The starting design is a 63-residue minibinder whose two helices lie against a DUF2264 domain-containing protein from Eubacteriales.

Target: MSEKYCKFAYSSEFGFSVPRSNKFFNQSGADSTLSFEIDGYIFTRRLSLKISVKENSLFSLWSPFKGIKVETTLIPIEGGHIRRHKVTSDYDCIARDAGFSVSCVDGAECTSFESNGVVTVKNNFSFCSVESTTGGTPEVVSFHPNTSLVYQKTATPFVSYKIKKGITELETIVKY

Starting design: QTMWEKLDVVSNEFNAGMDRIEEQFERDLERGDAAEAEERFDRDMDALLERTAQKMQAVFAQA

The first helix follows the target segment from Leu49 to Val53, much of it strand, while binder Asp42 on the second forms a salt bridge with target Arg45. All structures and outcomes here are computed, with no laboratory measurement. Each trial replaces binder residues in the parent sequence, the best design so far, which stays unchanged unless stated.

## Trial 1: Leu49, Met56, Ala63

Isoleucine goes in place of Leu49, tryptophan of Met56 and isoleucine of Ala63; the originals graze target Leu49, Ile51 and Met1, respectively. Together these probably impair binding severely. The binder cannot be placed reliably; tryptophan's bulk is one possible cause.

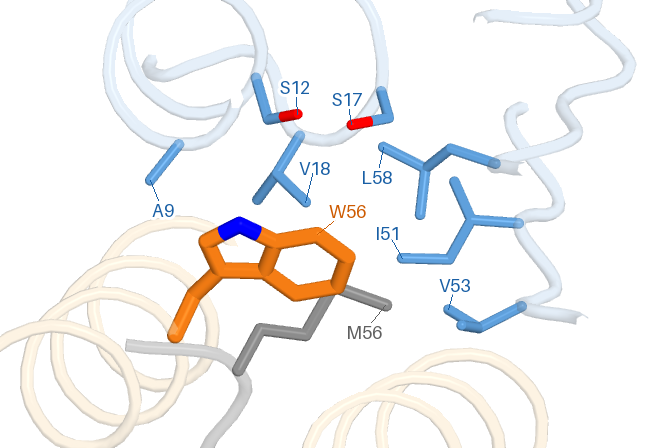
Tryptophan (orange) in place of Met56 (gray), with target residues in blue, including Val18, Ile51 and Val53. In every panel, a dashed line is a polar contact in that particular model; a bond that most other predictions lack is treated as absent in the text.

## Trial 2: Asp8, Met18, Met45

Tyrosine replaces Asp8, which rests on target Val53; leucine replaces Met18, which brushes target Ser48 to Lys50; and phenylalanine replaces Met45, which brushes target Arg46. Predicted binding is far worse than the parent sequence's. No dependable arrangement emerges to reveal why.

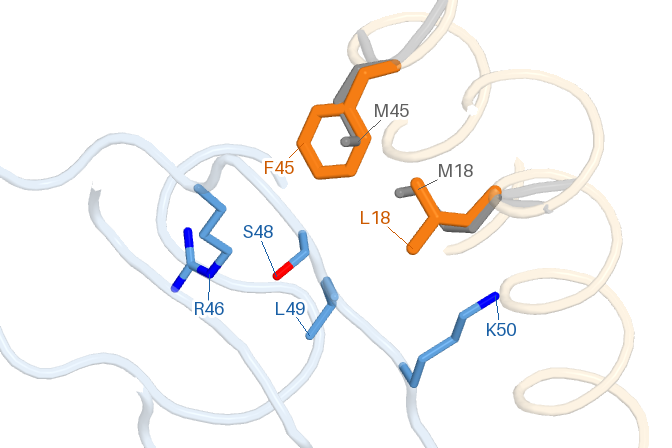
Phenylalanine for Met45 and leucine for Met18, overlaid on the earlier pose, with target Arg46 and Ser48 to Lys50.

## Trial 3: Met45

Glutamine stands in place of Met45, which only skims target Arg46. The expected result is an improvement in binding. Gln45 hydrogen-bonds to that arginine's backbone, suggesting that an amide of similar reach satisfies a polar group that methionine cannot. This becomes the parent sequence.

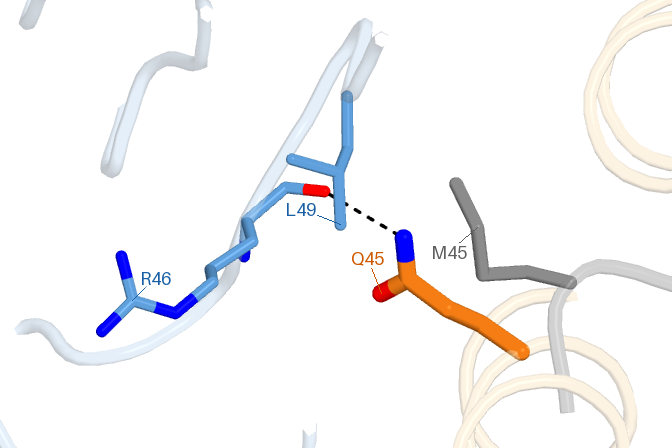
Glutamine in place of Met45, with target Arg46 and Leu49.

## Trial 4: Asp46, Ala53

Serine replaces Asp46, which has no lasting target contact, and proline replaces Ala53, which meets target Glu13. The pair renders the modelled binder less sticky. Pro53 meets target Phe16, while distant binder residues Met3 and Trp4 lose contacts, perhaps because proline distorts the second helix.

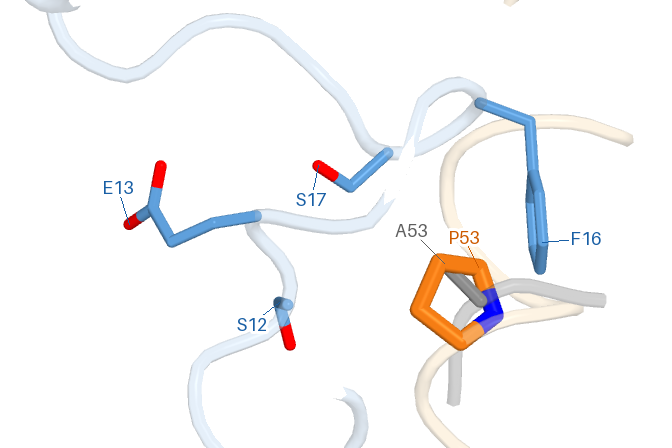
Proline in place of Ala53, with target Glu13 and Phe16.

## Trial 5: Ser11

Asparagine goes in place of Ser11, which lies against target Ile51. There is reason to expect much weaker binding. The complex becomes uncertain, suggesting too little room between helix and strand for the larger polar side chain.

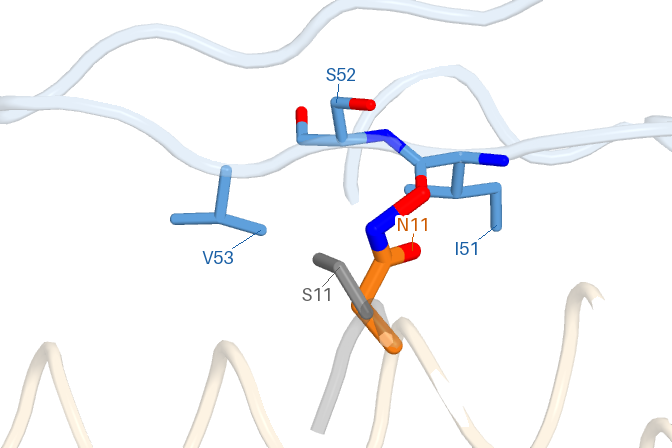
Asparagine in place of Ser11, with target Ile51, Ser52 and Val53.

## Trial 6: Phe14, Met56

Tyrosine replaces Phe14, which covers target Leu49 and Ile51, and valine replaces Met56, which grazes that same Ile51. The binder is predicted to hold on far more loosely. Without a trustworthy structure, the added hydroxyl and the shortened side chain are both suspects.

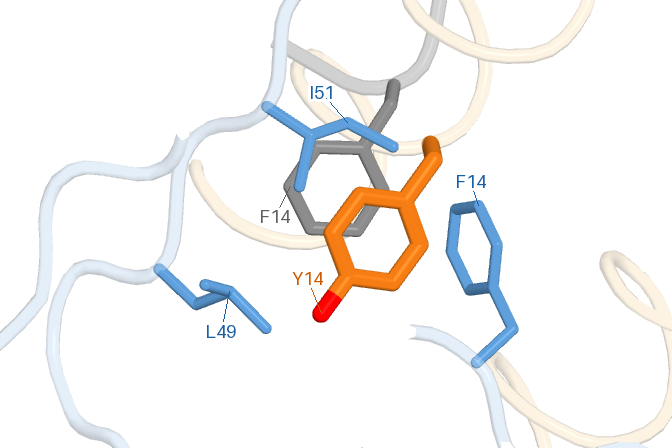
Tyrosine in place of binder Phe14, with target Phe14, Leu49 and Ile51.

## Trial 7: Ala63

Histidine stands in place of the terminal Ala63, which brushes target Ser2. This probably makes no real difference to binding. His63 finds no stable partner, as might suit a loose chain end. Elsewhere, binder Asp46 gains a salt bridge to target Arg20, and binder Met3 leaves target Tyr5.

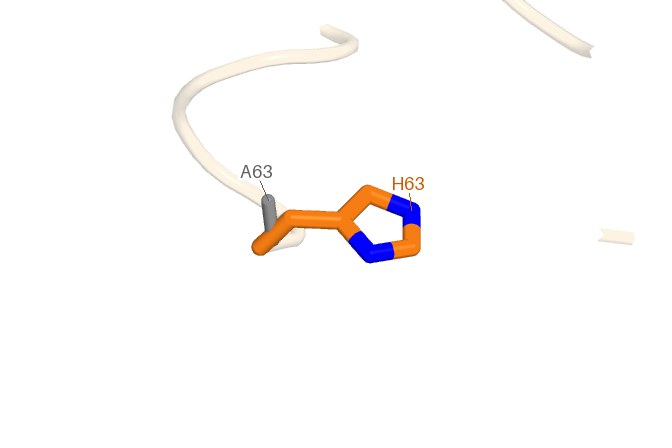
Histidine in place of Ala63, the old binder overlaid on the new pose, with no target residue near enough to draw.

## Trial 8: Asp42, Ala63

Glutamate replaces Asp42, the partner of target Arg45, and threonine replaces Ala63, beside target Ser2. Computed binding falls far below the parent sequence's. The salt bridge fades to a glancing contact, and Thr63 holds nothing. The bridge may need aspartate's shorter reach, though that replacement is not isolated.

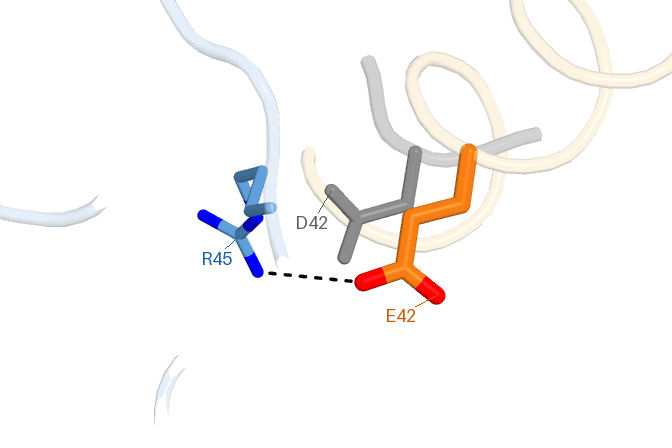
Glutamate in place of Asp42, with target Arg45.

## Trial 9: Asp8, Ala61

Tyrosine goes in place of Asp8, against target Val53, and valine in place of Ala61, which lacks a regular partner. The predicted result is a large loss of binding. Tyr8 scarcely reaches Val53, and binder Met3 and Trp4 lose contacts, so the ring may unseat this end of the helix.

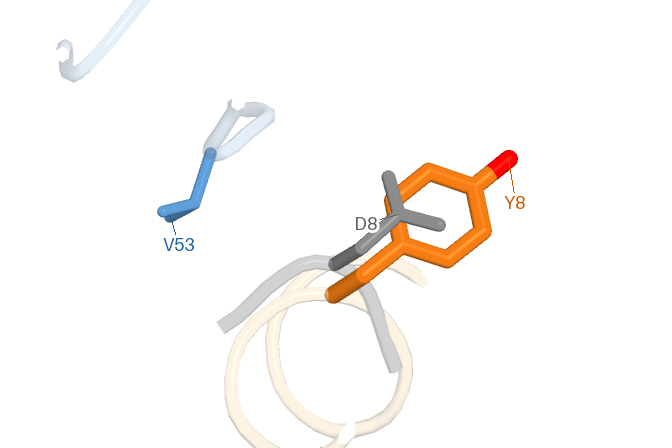
Tyrosine in place of Asp8, with target Val53.

## Trial 10: Phe14

Tyrosine alone replaces Phe14, over target Leu49 and Ile51. It renders the modelled binder far less sticky. The ring keeps both partners, so contacts do not explain the loss; burying a hydroxyl among hydrophobic side chains might.

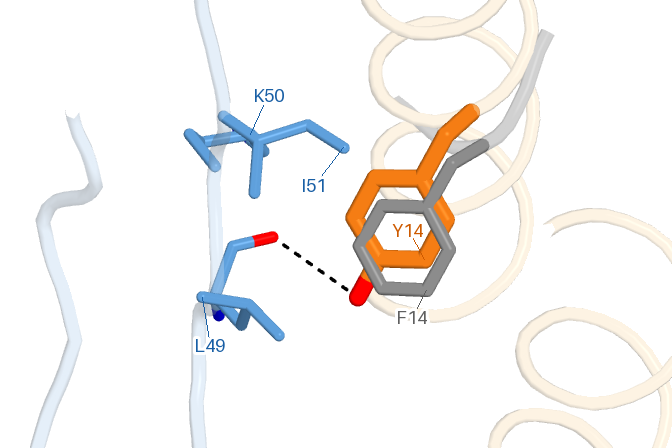
Tyrosine in place of Phe14, with target Leu49, Lys50 and Ile51.

## Trial 11: Trp4, Phe60

Phenylalanine replaces Trp4, which touches target Val53, Asn56 to Leu58 and Pro76 and hydrogen-bonds to Asn56. Isoleucine replaces Phe60, which touches target Phe8 and Ala9. There is reason to expect stronger binding. The binder shifts, bringing its Phe4, Ile60 and Leu7 against target Glu55, Ser2 and Val53, respectively. Smaller side chains may let it settle better, though neither earns the credit alone. Both enter the parent sequence.

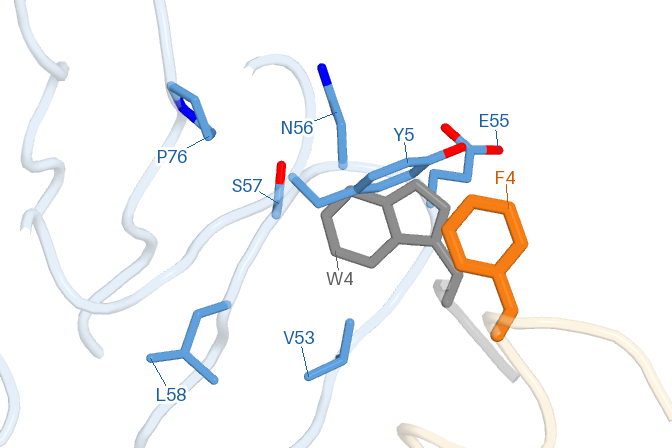
Phenylalanine in place of Trp4, with target Val53, Glu55, Asn56 and Pro76.

## Trial 12: Asp42, Gln45, Ala58

Glutamate goes in place of Asp42, methionine of Gln45 and glutamate of Ala58. The first two originals bond to target Arg45 and Arg46; the third has no steady partner. The predicted hold is far looser. No reliable placement results, plausibly because two neighboring polar anchors are disturbed.

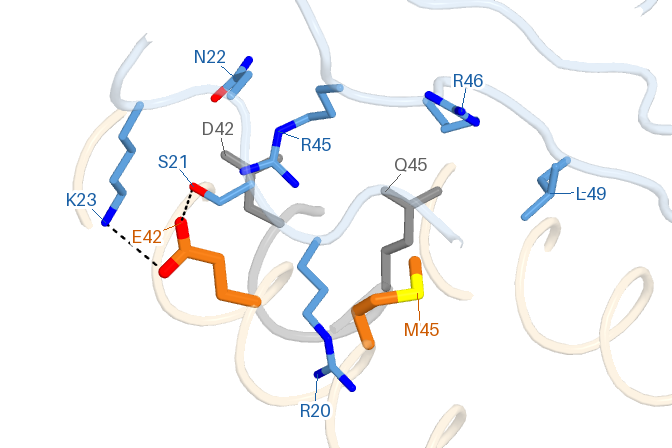
Glutamate for Asp42 and methionine for Gln45, with target Arg20, Arg45 and Arg46.

## Trial 13: Leu7, Asp46

Tryptophan replaces Leu7, against target Val53, and threonine replaces Asp46, which skims target Lys23. The pair probably impairs binding greatly. Trp7 still meets Val53 and binder Phe4 gains target Asn56, so the contacts leave the loss unexplained.

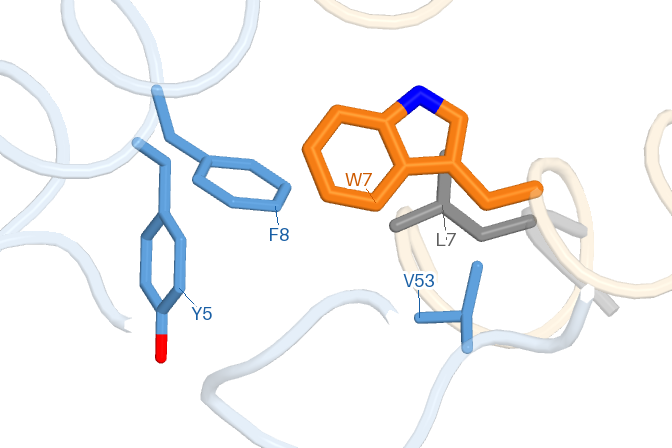
Tryptophan in place of Leu7, with target Tyr5, Phe8 and Val53.

## Trial 14: Asp42, Gln45, Leu49

Asparagine replaces Asp42, and serine replaces both Gln45 and Leu49; the originals engage target Arg45, Arg46 and, faintly, Leu49. Predicted binding is far worse than the parent sequence's. The binder finds no convincing position, perhaps for want of both aspartate's charge and glutamine's reach.

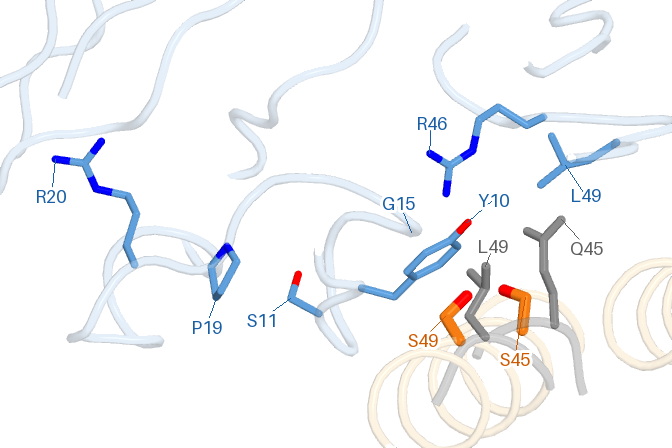
Serine in place of binder Leu49 and Gln45, with target Arg20, Arg46 and Leu49.

## Trial 15: Glu50

Isoleucine stands in place of Glu50, which grazes target Phe16. The expected result is essentially no change in binding. Ile50 makes no lasting contact. As the binder shifts, its Asn15 gains a backbone hydrogen bond to target Lys50 and its Glu38 loses a salt bridge to target Arg45, changes that may cancel.

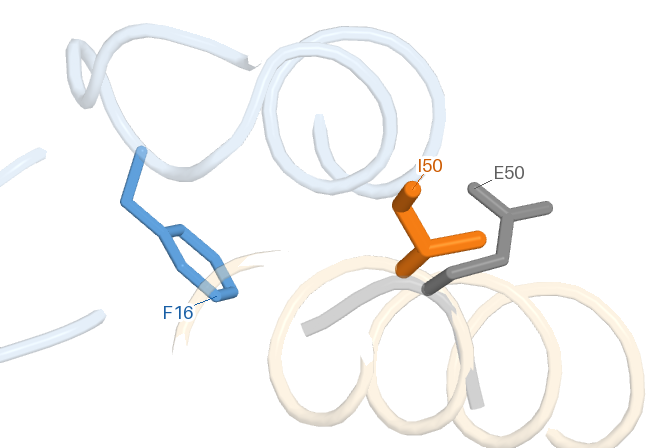
Isoleucine in place of Glu50, with target Phe16.

## Trial 16: Ser11, Asn12, Glu23

Alanine goes in place of Ser11, glutamine of Asn12 and alanine of Glu23. Only the serine has a steady partner, target Ile51. These render the modelled binder stickier. Ala11 now meets target Ile51 and Ser52, Gln12 brushes both, and Ala23 stays clear. Binder Asp8 hydrogen-bonds to the backbone of target Val53, and binder Phe4 and Leu7 gain target Asn56 and Tyr10. A small nonpolar residue may seat the helix closer, although alanine is not tested alone. All three join the parent sequence.

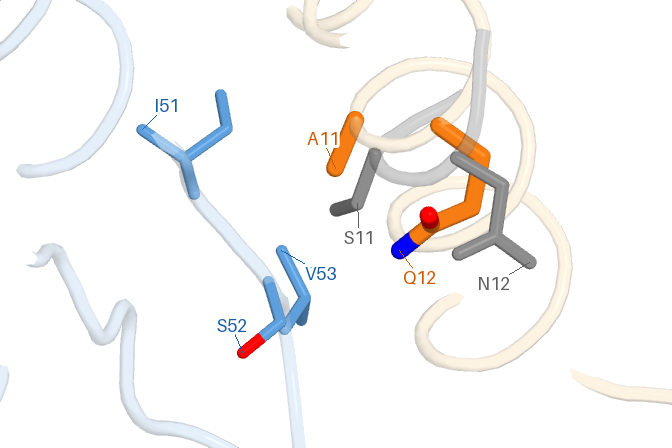
Alanine for Ser11 and glutamine for Asn12, with target Ile51, Ser52 and Val53.

## Trial 17: Met18, Leu49, Gln57

Histidine replaces Met18, which skims target Leu49; phenylalanine replaces binder Leu49, against target Phe14; and methionine replaces Gln57, hydrogen-bonded to target Ser11. The predicted hold is about as tight as before. His18 and Phe49 meet target Leu49, and Phe49 also target Phe16. These gains may offset the lost hydrogen bond and reduced packing around target Phe14.

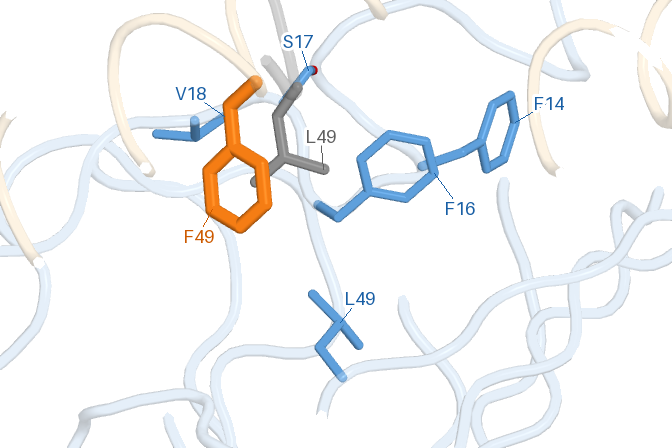
Phenylalanine in place of binder Leu49, with target Phe14, Phe16 and Leu49.

## Trial 18: Leu7, Glu22, Ala61

Proline replaces Leu7, which touches target Tyr10 and Val53. Arginine replaces both Glu22, hydrogen-bonded to the backbone of target Ser48, and the unengaged Ala61. These probably impair binding severely. The binder shifts: Pro7 keeps only Val53, Arg22 lacks the hydrogen bond, and binder Phe4 and Asp8 lose contacts. Helix distortion and charge reversal could both contribute.

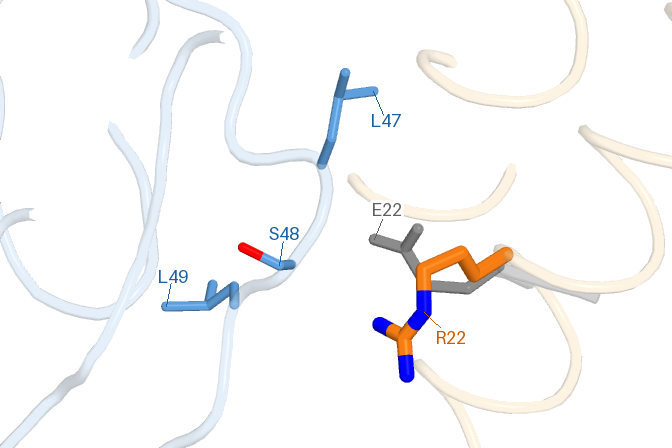
Arginine in place of Glu22, with target Leu47, Ser48 and Leu49.

## Trial 19: Leu49

Tyrosine stands in place of Leu49, which rests on target Phe14. Predicted binding is worse than the parent sequence's. Tyr49 meets target Leu49 instead, and binder Thr52 also leaves target Phe14. New contacts elsewhere apparently fail to compensate, and leucine may simply fit better.

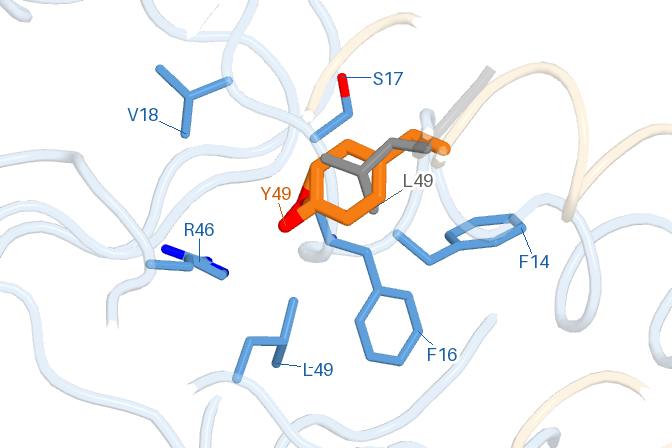
Tyrosine in place of binder Leu49, with target Phe14, Phe16 and Leu49.

## What the target wants

The best design is that of trial 16, predicted to bind far better than the start, with a confidently modelled interface. It carries the new residues Phe4, Ala11, Gln12, Ala23, Gln45 and Ile60.

Final design: QTMFEKLDVVAQEFNAGMDRIEAQFERDLERGDAAEAEERFDRDQDALLERTAQKMQAVIAQA

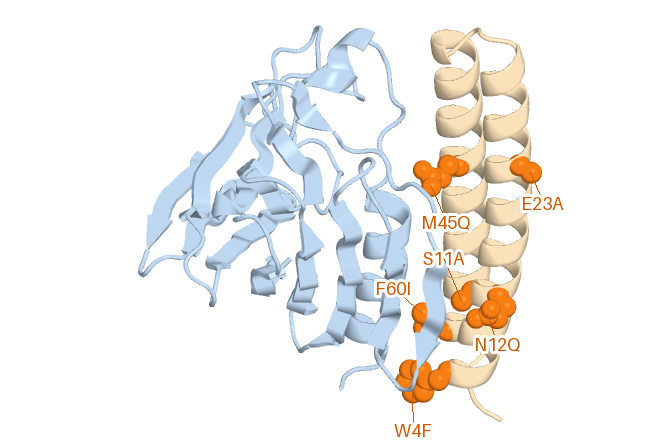
The final complex, target pale blue and binder pale orange, with side chains that differ from the start as orange spheres.

On the binder's first helix, the predictions favor a closely fitted nonpolar face: Phe4 and Leu7 over target Val53, a small Ala11 against target Ile51 and Ser52, and Phe14 over target Leu49 and Ile51. Polar residues border it. Binder Asp8, Asn15 and Glu22 hydrogen-bond to the target backbone at Val53, Ile51 and Ser48, and binder Asp19 pairs with target Lys50.

On the second helix, they favor acidic Glu38 and Asp42 at target Arg45, and Gln45 at the backbone of target Arg46, the only gain traced to a single replacement. Binder Leu49, Thr52 and Met56 gather around target Phe14, binder Gln57 bonds to target Ser11, and binder Ile60 lies against target Glu3, Lys7 and Tyr10.

Single replacements in the binder argue against asparagine at position 11 and tyrosine at 14 or 49. Less directly, combined replacements argue against proline within either helix, bulky rings at 7, 8 or 56, and altering Asp42. Overall, the predictions favor modest size and well-placed hydrogen bonds over added hydrophobic bulk.